Designing a minibinder against a GIY-YIG nuclease family protein

The binder covers a surface of helices, strands and loops on a GIY-YIG nuclease family protein from Gammaproteobacteria, where charged side chains mix with polar and hydrophobic ones. All structures and binding effects here are computed, not measured.

Target sequence: MEELKVKLERATNEKDRALSMAQLTRSGYVYVISNKGSFGENVYKIGMTRRLEPLDRVRELSGASVPFHFDVHALIPSDDAPSLENRLHTKFASKRVNKVNQRREFFKLTIKEIEEALTEFIDTDFNIVSDITSEQYEESLLLEEELTE

Starting binder, 80 residues: DKLLKEVLIYLLKNMSPEQRKRFIELIEKVGKENFDDFLEIMKIMYEQYKENGFSRDPDDFIDDLLDQLEDFVKIVKKNQ

In silico complex, binder last:
Amino acid sequence: MEELKVKLERATNEKDRALSMAQLTRSGYVYVISNKGSFGENVYKIGMTRRLEPLDRVRELSGASVPFHFDVHALIPSDDAPSLENRLHTKFASKRVNKVNQRREFFKLTIKEIEEALTEFIDTDFNIVSDITSEQYEESLLLEEELTE
Amino acid sequence: DKLLKEVLIYLLKNMSPEQRKRFIELIEKVGKENFDDFLEIMKIMYEQYKENGFSRDPDDFIDDLLDQLEDFVKIVKKNQ
């Protein structure tokens, strides 16, 4: 990311700028995130970002109209992030939570299913986290138990 | 051209008020000298989105596009 920005700063003619921007629009991260407190178990958003700090995008999504923060299961760097995202969306099309409207990037999946698809589509090593503690959600459940007793 | 018109219509249909405000501010900042490159970035990203069957959430695509346009504006202004 920093190297690409330096290239853009040095590009002063139209061709060099357009080429550099085309590379930026393809390079990025595919993210696999969940929000157990907001959407329940086994619901994952599979999206992409071209941000230099991909976690900034996740924080922005967590600031939307959701009661809990998103938890990050994977951040996969890709030289062609749109293609990788599309292949995942195509593979999981039947698992899409909303088949009709604009929340099309949420899927009813297990982490194992996602891991198997990623293994098929990329030839580099990746890390995907299956066990994530949603601290505020878990604390809310404990407090709820106290209130209902 | 046809592609530019297509991407502008898409943005008008799908931008939130906040996204539209951000877009207008970026247009004002980029200036005439770099406007053609600004439009080229829009066309490249829209073409990729279209080639992938519009599989992304419109809101996520538009935020991504605005992020890239903002980065371009920052780079151009730093070099001037």

Each variant is compared with the parent sequence, the best design so far. Mutations are always in the binder and carry forward only where stated.

What happens with Asp37Leu, Met45Ile, Arg56Gly and Lys78Arg? Asp37 forms a salt bridge with target Arg17, Met45 touches target Thr25, and loop residue Arg56 engages target Met48 and Glu85. Lys78 has no steady partner.

Prediction: The set is neutral. The binder shifts, Leu37 meets target Lys15, and Ile45 and Gly56 only graze the surface. New contacts, including a salt bridge from binder Glu51 to target Arg26, may offset the losses.

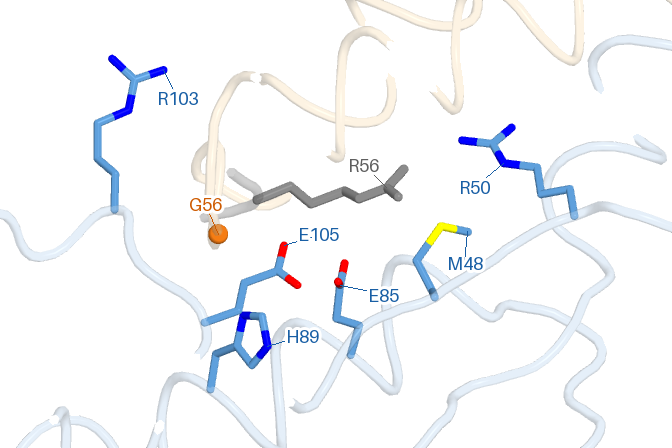
Arg56Gly, with the old residue gray, the new one orange, and target Met48, Glu85 and Glu105 blue. Dashes in these pictures mark polar contacts in a single prediction; only those that persist from model to model count as bonds in the text.

How do Ile44Lys, Asp57Asn and Gln68Glu fare? Ile44 brushes target Thr25, the Asp57 backbone hydrogen-bonds to target Glu105, and Gln68 rests against target Arg50.

Prediction: This variant underperforms in silico. It has no reliable placement, and no single mutation can be blamed.

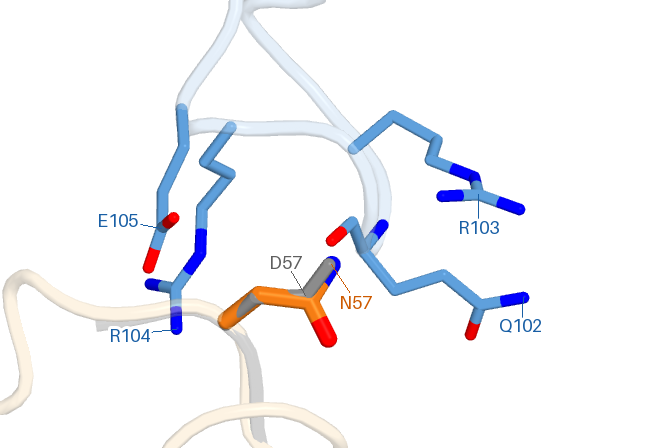
Asp57Asn overlaid on the parent pose, near target Arg104 and Glu105.

What about Gln48Thr, Asp63Trp and Gln68Asn? Both glutamines contact target Arg50, while Asp63 pairs with target Arg57.

Prediction: Affinity is expected to fall, and the pose is uncertain. Shorter side chains may fail to reach Arg50, and tryptophan cannot replace a salt bridge.

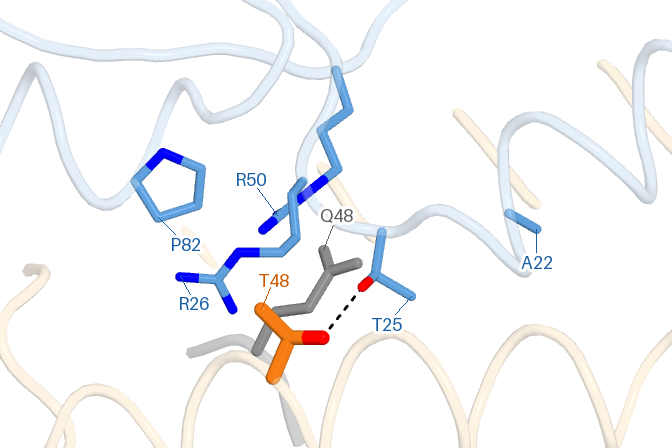
Gln48Thr near target Thr25, Arg26 and Arg50.

Does Asp67Asn matter? Asp67, in helix 4, forms a salt bridge with target Arg51.

Prediction: The mutation is deleterious, leaving no dependable pose. Asparagine keeps roughly the same shape, so the negative charge is probably what counts.

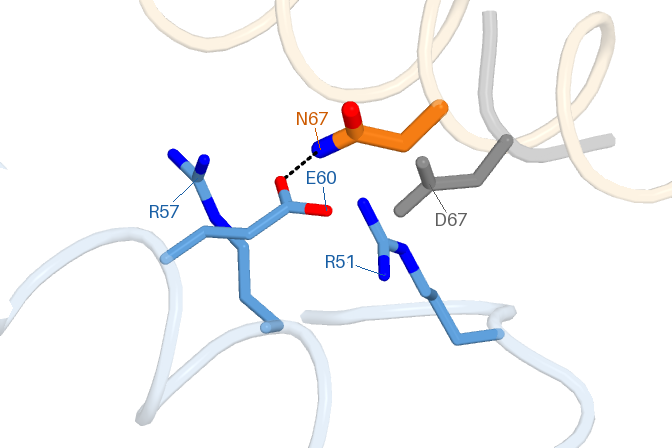
Asp67Asn near target Arg51, Arg57 and Glu60.

What does Ile44Lys do alone? This helix 3 isoleucine only skims target Thr25.

Prediction: The score is about level. Lys44 reaches target Gln23, while binder Asn52 and Asp64 lose some packing. This tolerance suggests that Asp57Asn, Gln68Glu or both drove the decline when they accompanied it.

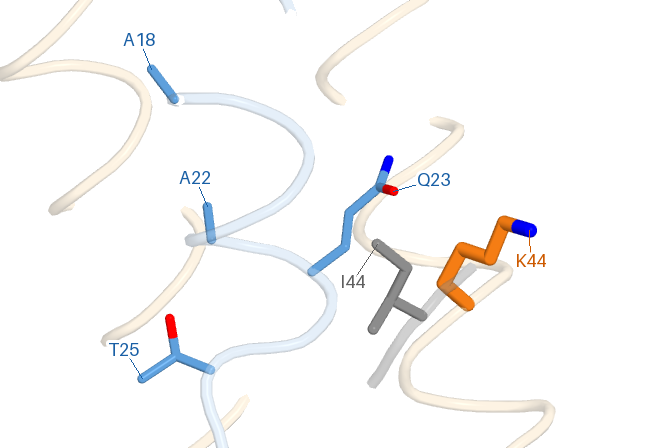
Ile44Lys near target Gln23 and Thr25.

How do Asp36Pro, Ile44Leu and Phe72Tyr compare? Asp36 has no lasting contact, Ile44 grazes target Thr25, and Phe72 lies against target Met21.

Prediction: Little change in affinity is expected. Leu44 meets target Gln23 and Tyr72 target Ala18, while binder Ile75 takes over at Met21, apparently an even exchange.

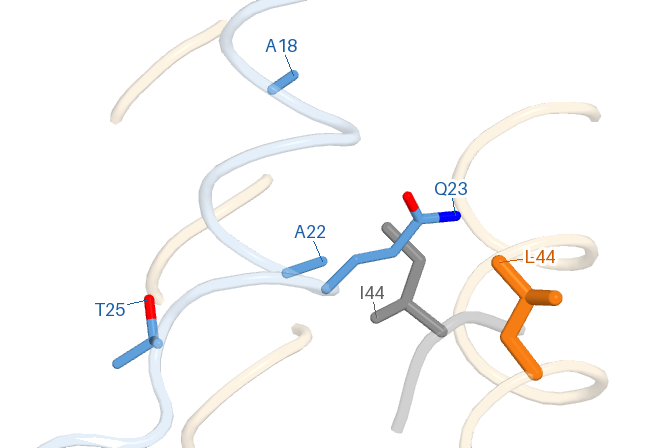
Ile44Leu near target Ala22, Gln23 and Thr25.

What follows from Ile44Leu, Arg56Glu, Asp63Pro and Asp71Gly? Arg56 pairs with target Glu85 and Asp63 with target Arg57; the other two make little or no contact.

Prediction: The variant is inferior by the score, with no trustworthy pose. Glu56 may repel Glu85, and proline and glycine may destabilize helix 4.

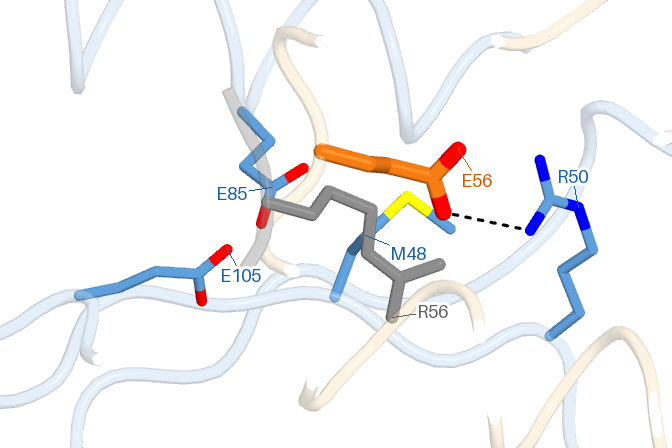
Arg56Glu near target Met48, Glu85 and Glu105.

What is the effect of Phe54Ile, Asp57Asn, Ile75Val and Lys78Ala? Only Asp57 has a steady partner, target Glu105.

Prediction: Modelled binding is worse, and the placement is unresolved. Asp57Asn again accompanies a decline, which casts suspicion on it without isolating it.

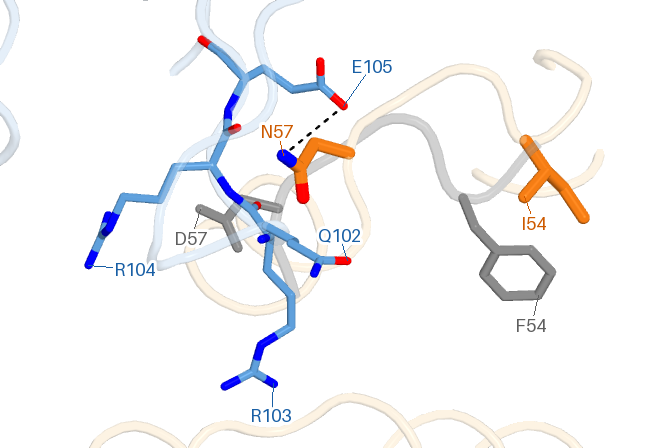
Asp57Asn and Phe54Ile near target Arg103, Arg104 and Glu105.

How about Asp60Phe, Asp64Tyr and Asn79Lys? Asp60 bridges to target Lys45 and Arg57, and Asp64 to target Arg50. Asn79 makes no regular contact.

Prediction: The combination underperforms in silico and finds no clear pose. Aromatic rings cannot balance those positive charges, a plausible cause.

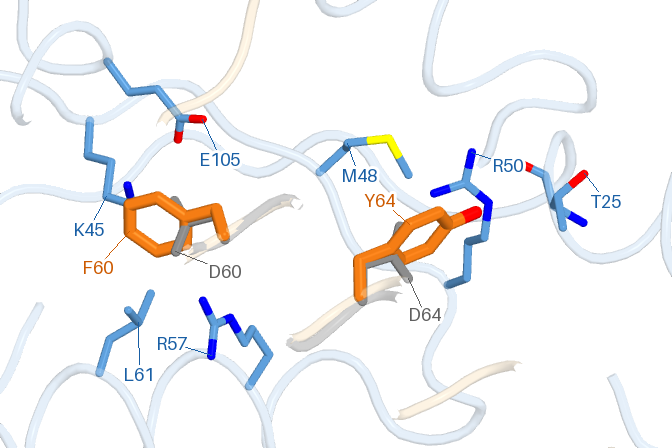
Asp60Phe and Asp64Tyr overlaid on the parent pose, near target Lys45, Arg50 and Arg57.

What does Gln48Asp do? Gln48, in helix 3, hydrogen-bonds to target Arg50.

Prediction: It is expected to reduce affinity, and the geometry is uncertain. Although an acid might seem to suit arginine, aspartate is shorter and its side chain donates no hydrogen bond. Reach may matter more than charge, which also fits the Gln48Thr variant.

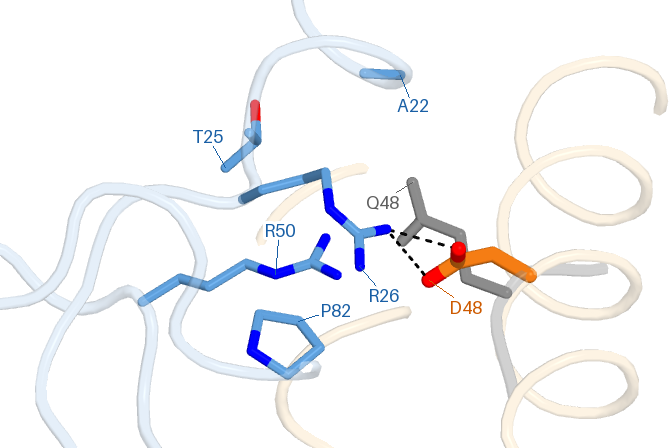
Gln48Asp near target Thr25, Arg26 and Arg50.

What comes of Ile44Leu, Met45Val, Glu47Gln and Arg56Gln? Ile44 brushes target Thr25, Met45 presses against it, and Glu47 has no steady partner. Arg56 bonds to the target Met48 backbone and to target Glu85.

Prediction: This variant outperforms in silico and becomes the parent sequence. The binder shifts, Val45 keeps the Thr25 contact, Gln56 touches only lightly, and Leu44 and Gln47 hold no contacts. These changes do not readily explain the gain.

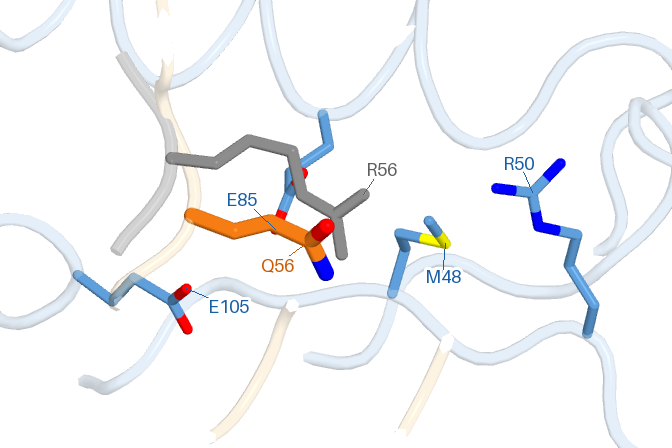
Arg56Gln near target Met48, Glu85 and Glu105.

How do Asn52Gln, Asp57His and Pro58Tyr fare? Asn52 touches target Pro82 and Asn86, Asp57 hydrogen-bonds with target Arg104 and Glu105, and Pro58 meets target Gln102.

Prediction: The variant is predicted to bind far worse and cannot be placed reliably. Larger side chains may disrupt the fit around the binder's loop.

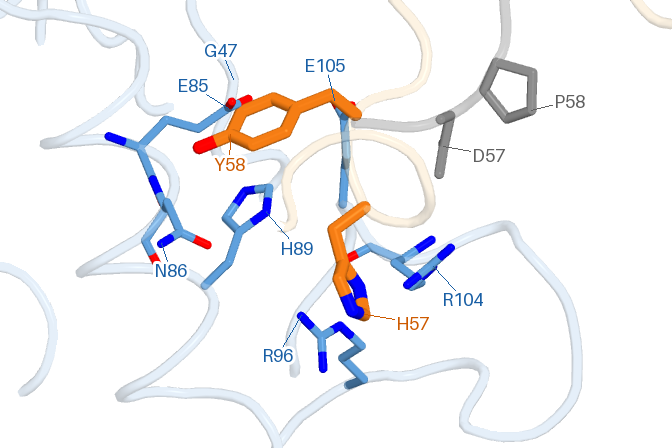
Asp57His and Pro58Tyr overlaid on the parent pose, near target Arg104 and Glu105.

What about Asp37Tyr, Phe54Trp, Ser55Leu and Asp67Trp? The aspartates pair with target Arg17 and Arg51, while the Phe54 and Ser55 backbones bond to target Arg104 and His89, respectively.

Prediction: The set is strongly deleterious, with no settled pose. Losing the charge at 67 probably contributes, as with Asp67Asn, and added bulk may crowd the loop.

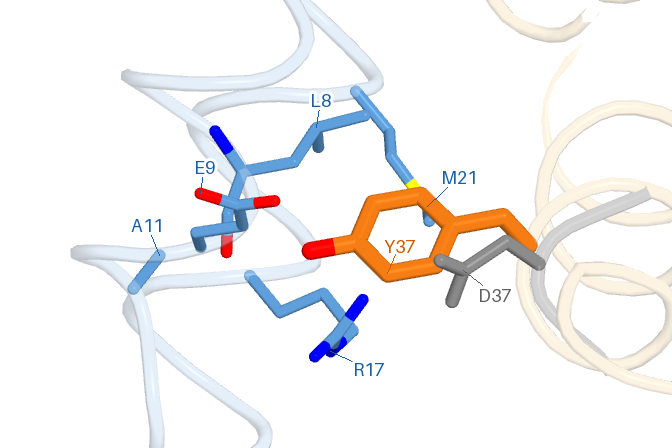
Asp37Tyr overlaid on the parent pose, near target Arg17 and Met21.

What changes with Glu40Met, Leu44Lys, Phe54Tyr and Ile75Val? Glu40 grazes target Met21 and Ile75 target Leu24. The Phe54 backbone bonds to target Arg104, and Leu44 lacks a partner.

Prediction: The variant roughly ties in silico. In a shifted pose, Met40, Lys44 and Val75 meet target Leu19, Gln23 and Ala18, respectively. Tyr54 loses the backbone bond, perhaps cancelling the added packing.

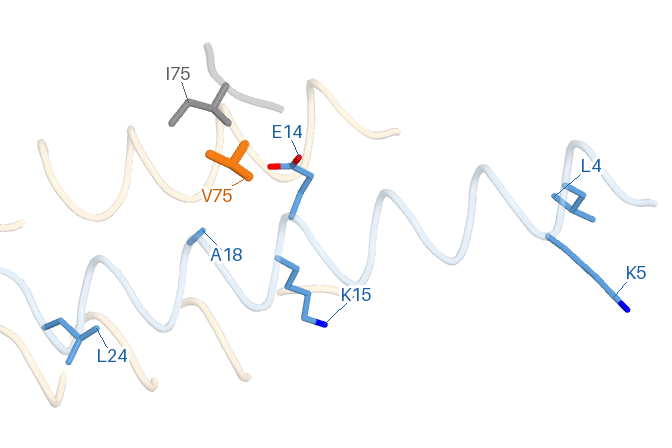
Ile75Val near target Ala18 and Leu24.

What do Leu3Glu, Phe23Leu and Gln68Tyr bring? Leu3 and Phe23, in helices 1 and 2, make no steady target contact. Gln68 lies against target Arg50.

Prediction: The variant is superior by the score, and all three mutations carry forward. Tyr68 contacts target Met1, Thr25 and Arg50. Binder Val45 now reaches Arg50 too, and binder Asp64 bonds to its backbone. A flat ring suits packing against arginine and may explain the gain, though it is not tested alone.

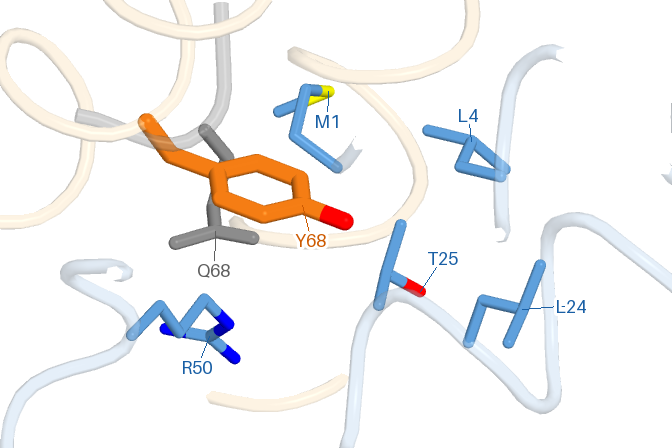
Gln68Tyr near target Met1, Thr25 and Arg50.

How do Gln48Arg, Asp63Glu and Tyr68Trp compare? Gln48 and Tyr68 both engage target Thr25 and Arg50, and Asp63 pairs with target Arg57.

Prediction: Affinity is expected to drop sharply, and no convincing pose emerges. Arg48 may be repelled by target Arg26 and Arg50, while tryptophan may be too large.

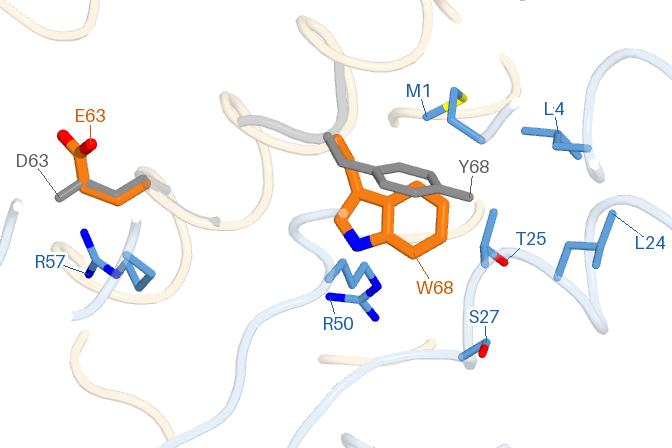
Tyr68Trp and Asp63Glu overlaid on the parent pose, near target Thr25, Arg50 and Arg57.

Does Leu12Ala matter? Leu12 sits in helix 1 without a steady target contact.

Prediction: The mutation is beneficial and joins the parent sequence. Ala12 has no partner either, so contacts do not explain the result.

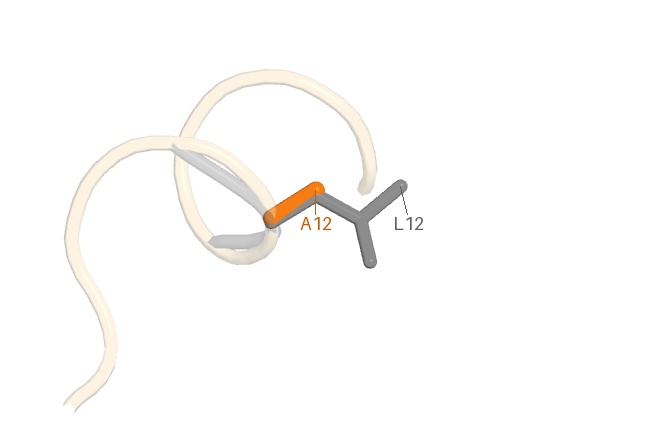
Leu12Ala with the two binders superimposed and no target residue close enough to draw.

What happens with Phe54Tyr, Tyr68Asp, Asp71Glu and Phe72Tyr? Tyr68 rests on target Thr25 and Arg50, and Asp71 bonds to the target Leu52 backbone. Phe54 skims target Arg104, and Phe72 now lacks a partner.

Prediction: This variant is far inferior by the score, and its placement is unclear. Losing the ring at 68 may be costly, and the longer Glu71 may miss the backbone bond.

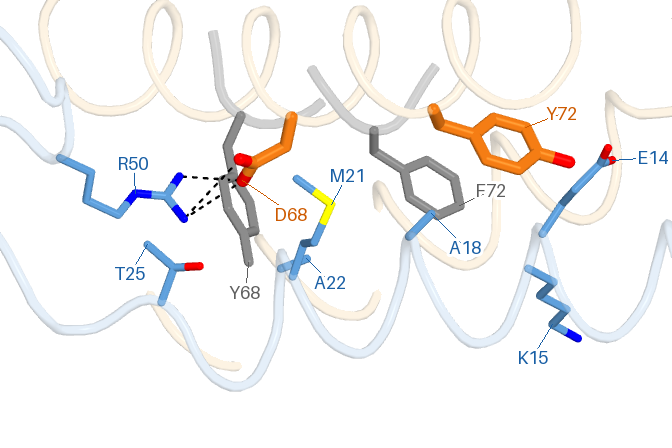
Tyr68Asp and Phe72Tyr near target Met21, Thr25 and Arg50.

The best design carries Leu3Glu, Leu12Ala, Phe23Leu, Ile44Leu, Met45Val, Glu47Gln, Arg56Gln and Gln68Tyr. It is predicted to bind far better than the start, with a confidently modelled interface.

Final sequence: DKELKEVLIYLAKNMSPEQRKRLIELIEKVGKENFDDFLEIMKLVYQQYKENGFSQDPDDFIDDLLDYLEDFVKIVKKNQ

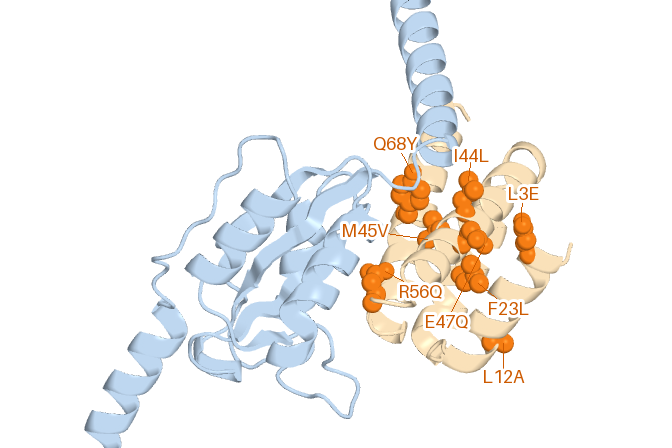
The final complex, with the target pale blue, the binder pale orange and mutated side chains as orange spheres.

Against this target, the predictions favor an acidic face on binder helix 4: Asp60 opposite target Lys45 and Arg57, Asp63 opposite Arg57, Asp64 opposite Arg50, and Asp67 opposite Arg51. Of these, only Asp67 is tested alone. Around target Thr25 and Arg50, they favor a long neutral amide at binder position 48 and, less certainly, valine at 45 and tyrosine at 68. Compact polar residues at binder positions 52, 55 and 57 meet target Asn86, His89 and Glu105. Position 44 is tolerant, and arginine at 56 is dispensable.

The predictions argue against neutralizing Asp67 or shortening Gln48. On the weaker evidence of combined mutations, they also disfavor replacing Asp57 or Tyr68, crowding the loop, swapping the helix 4 acids for aromatics, and putting helix breakers in the middle of that helix.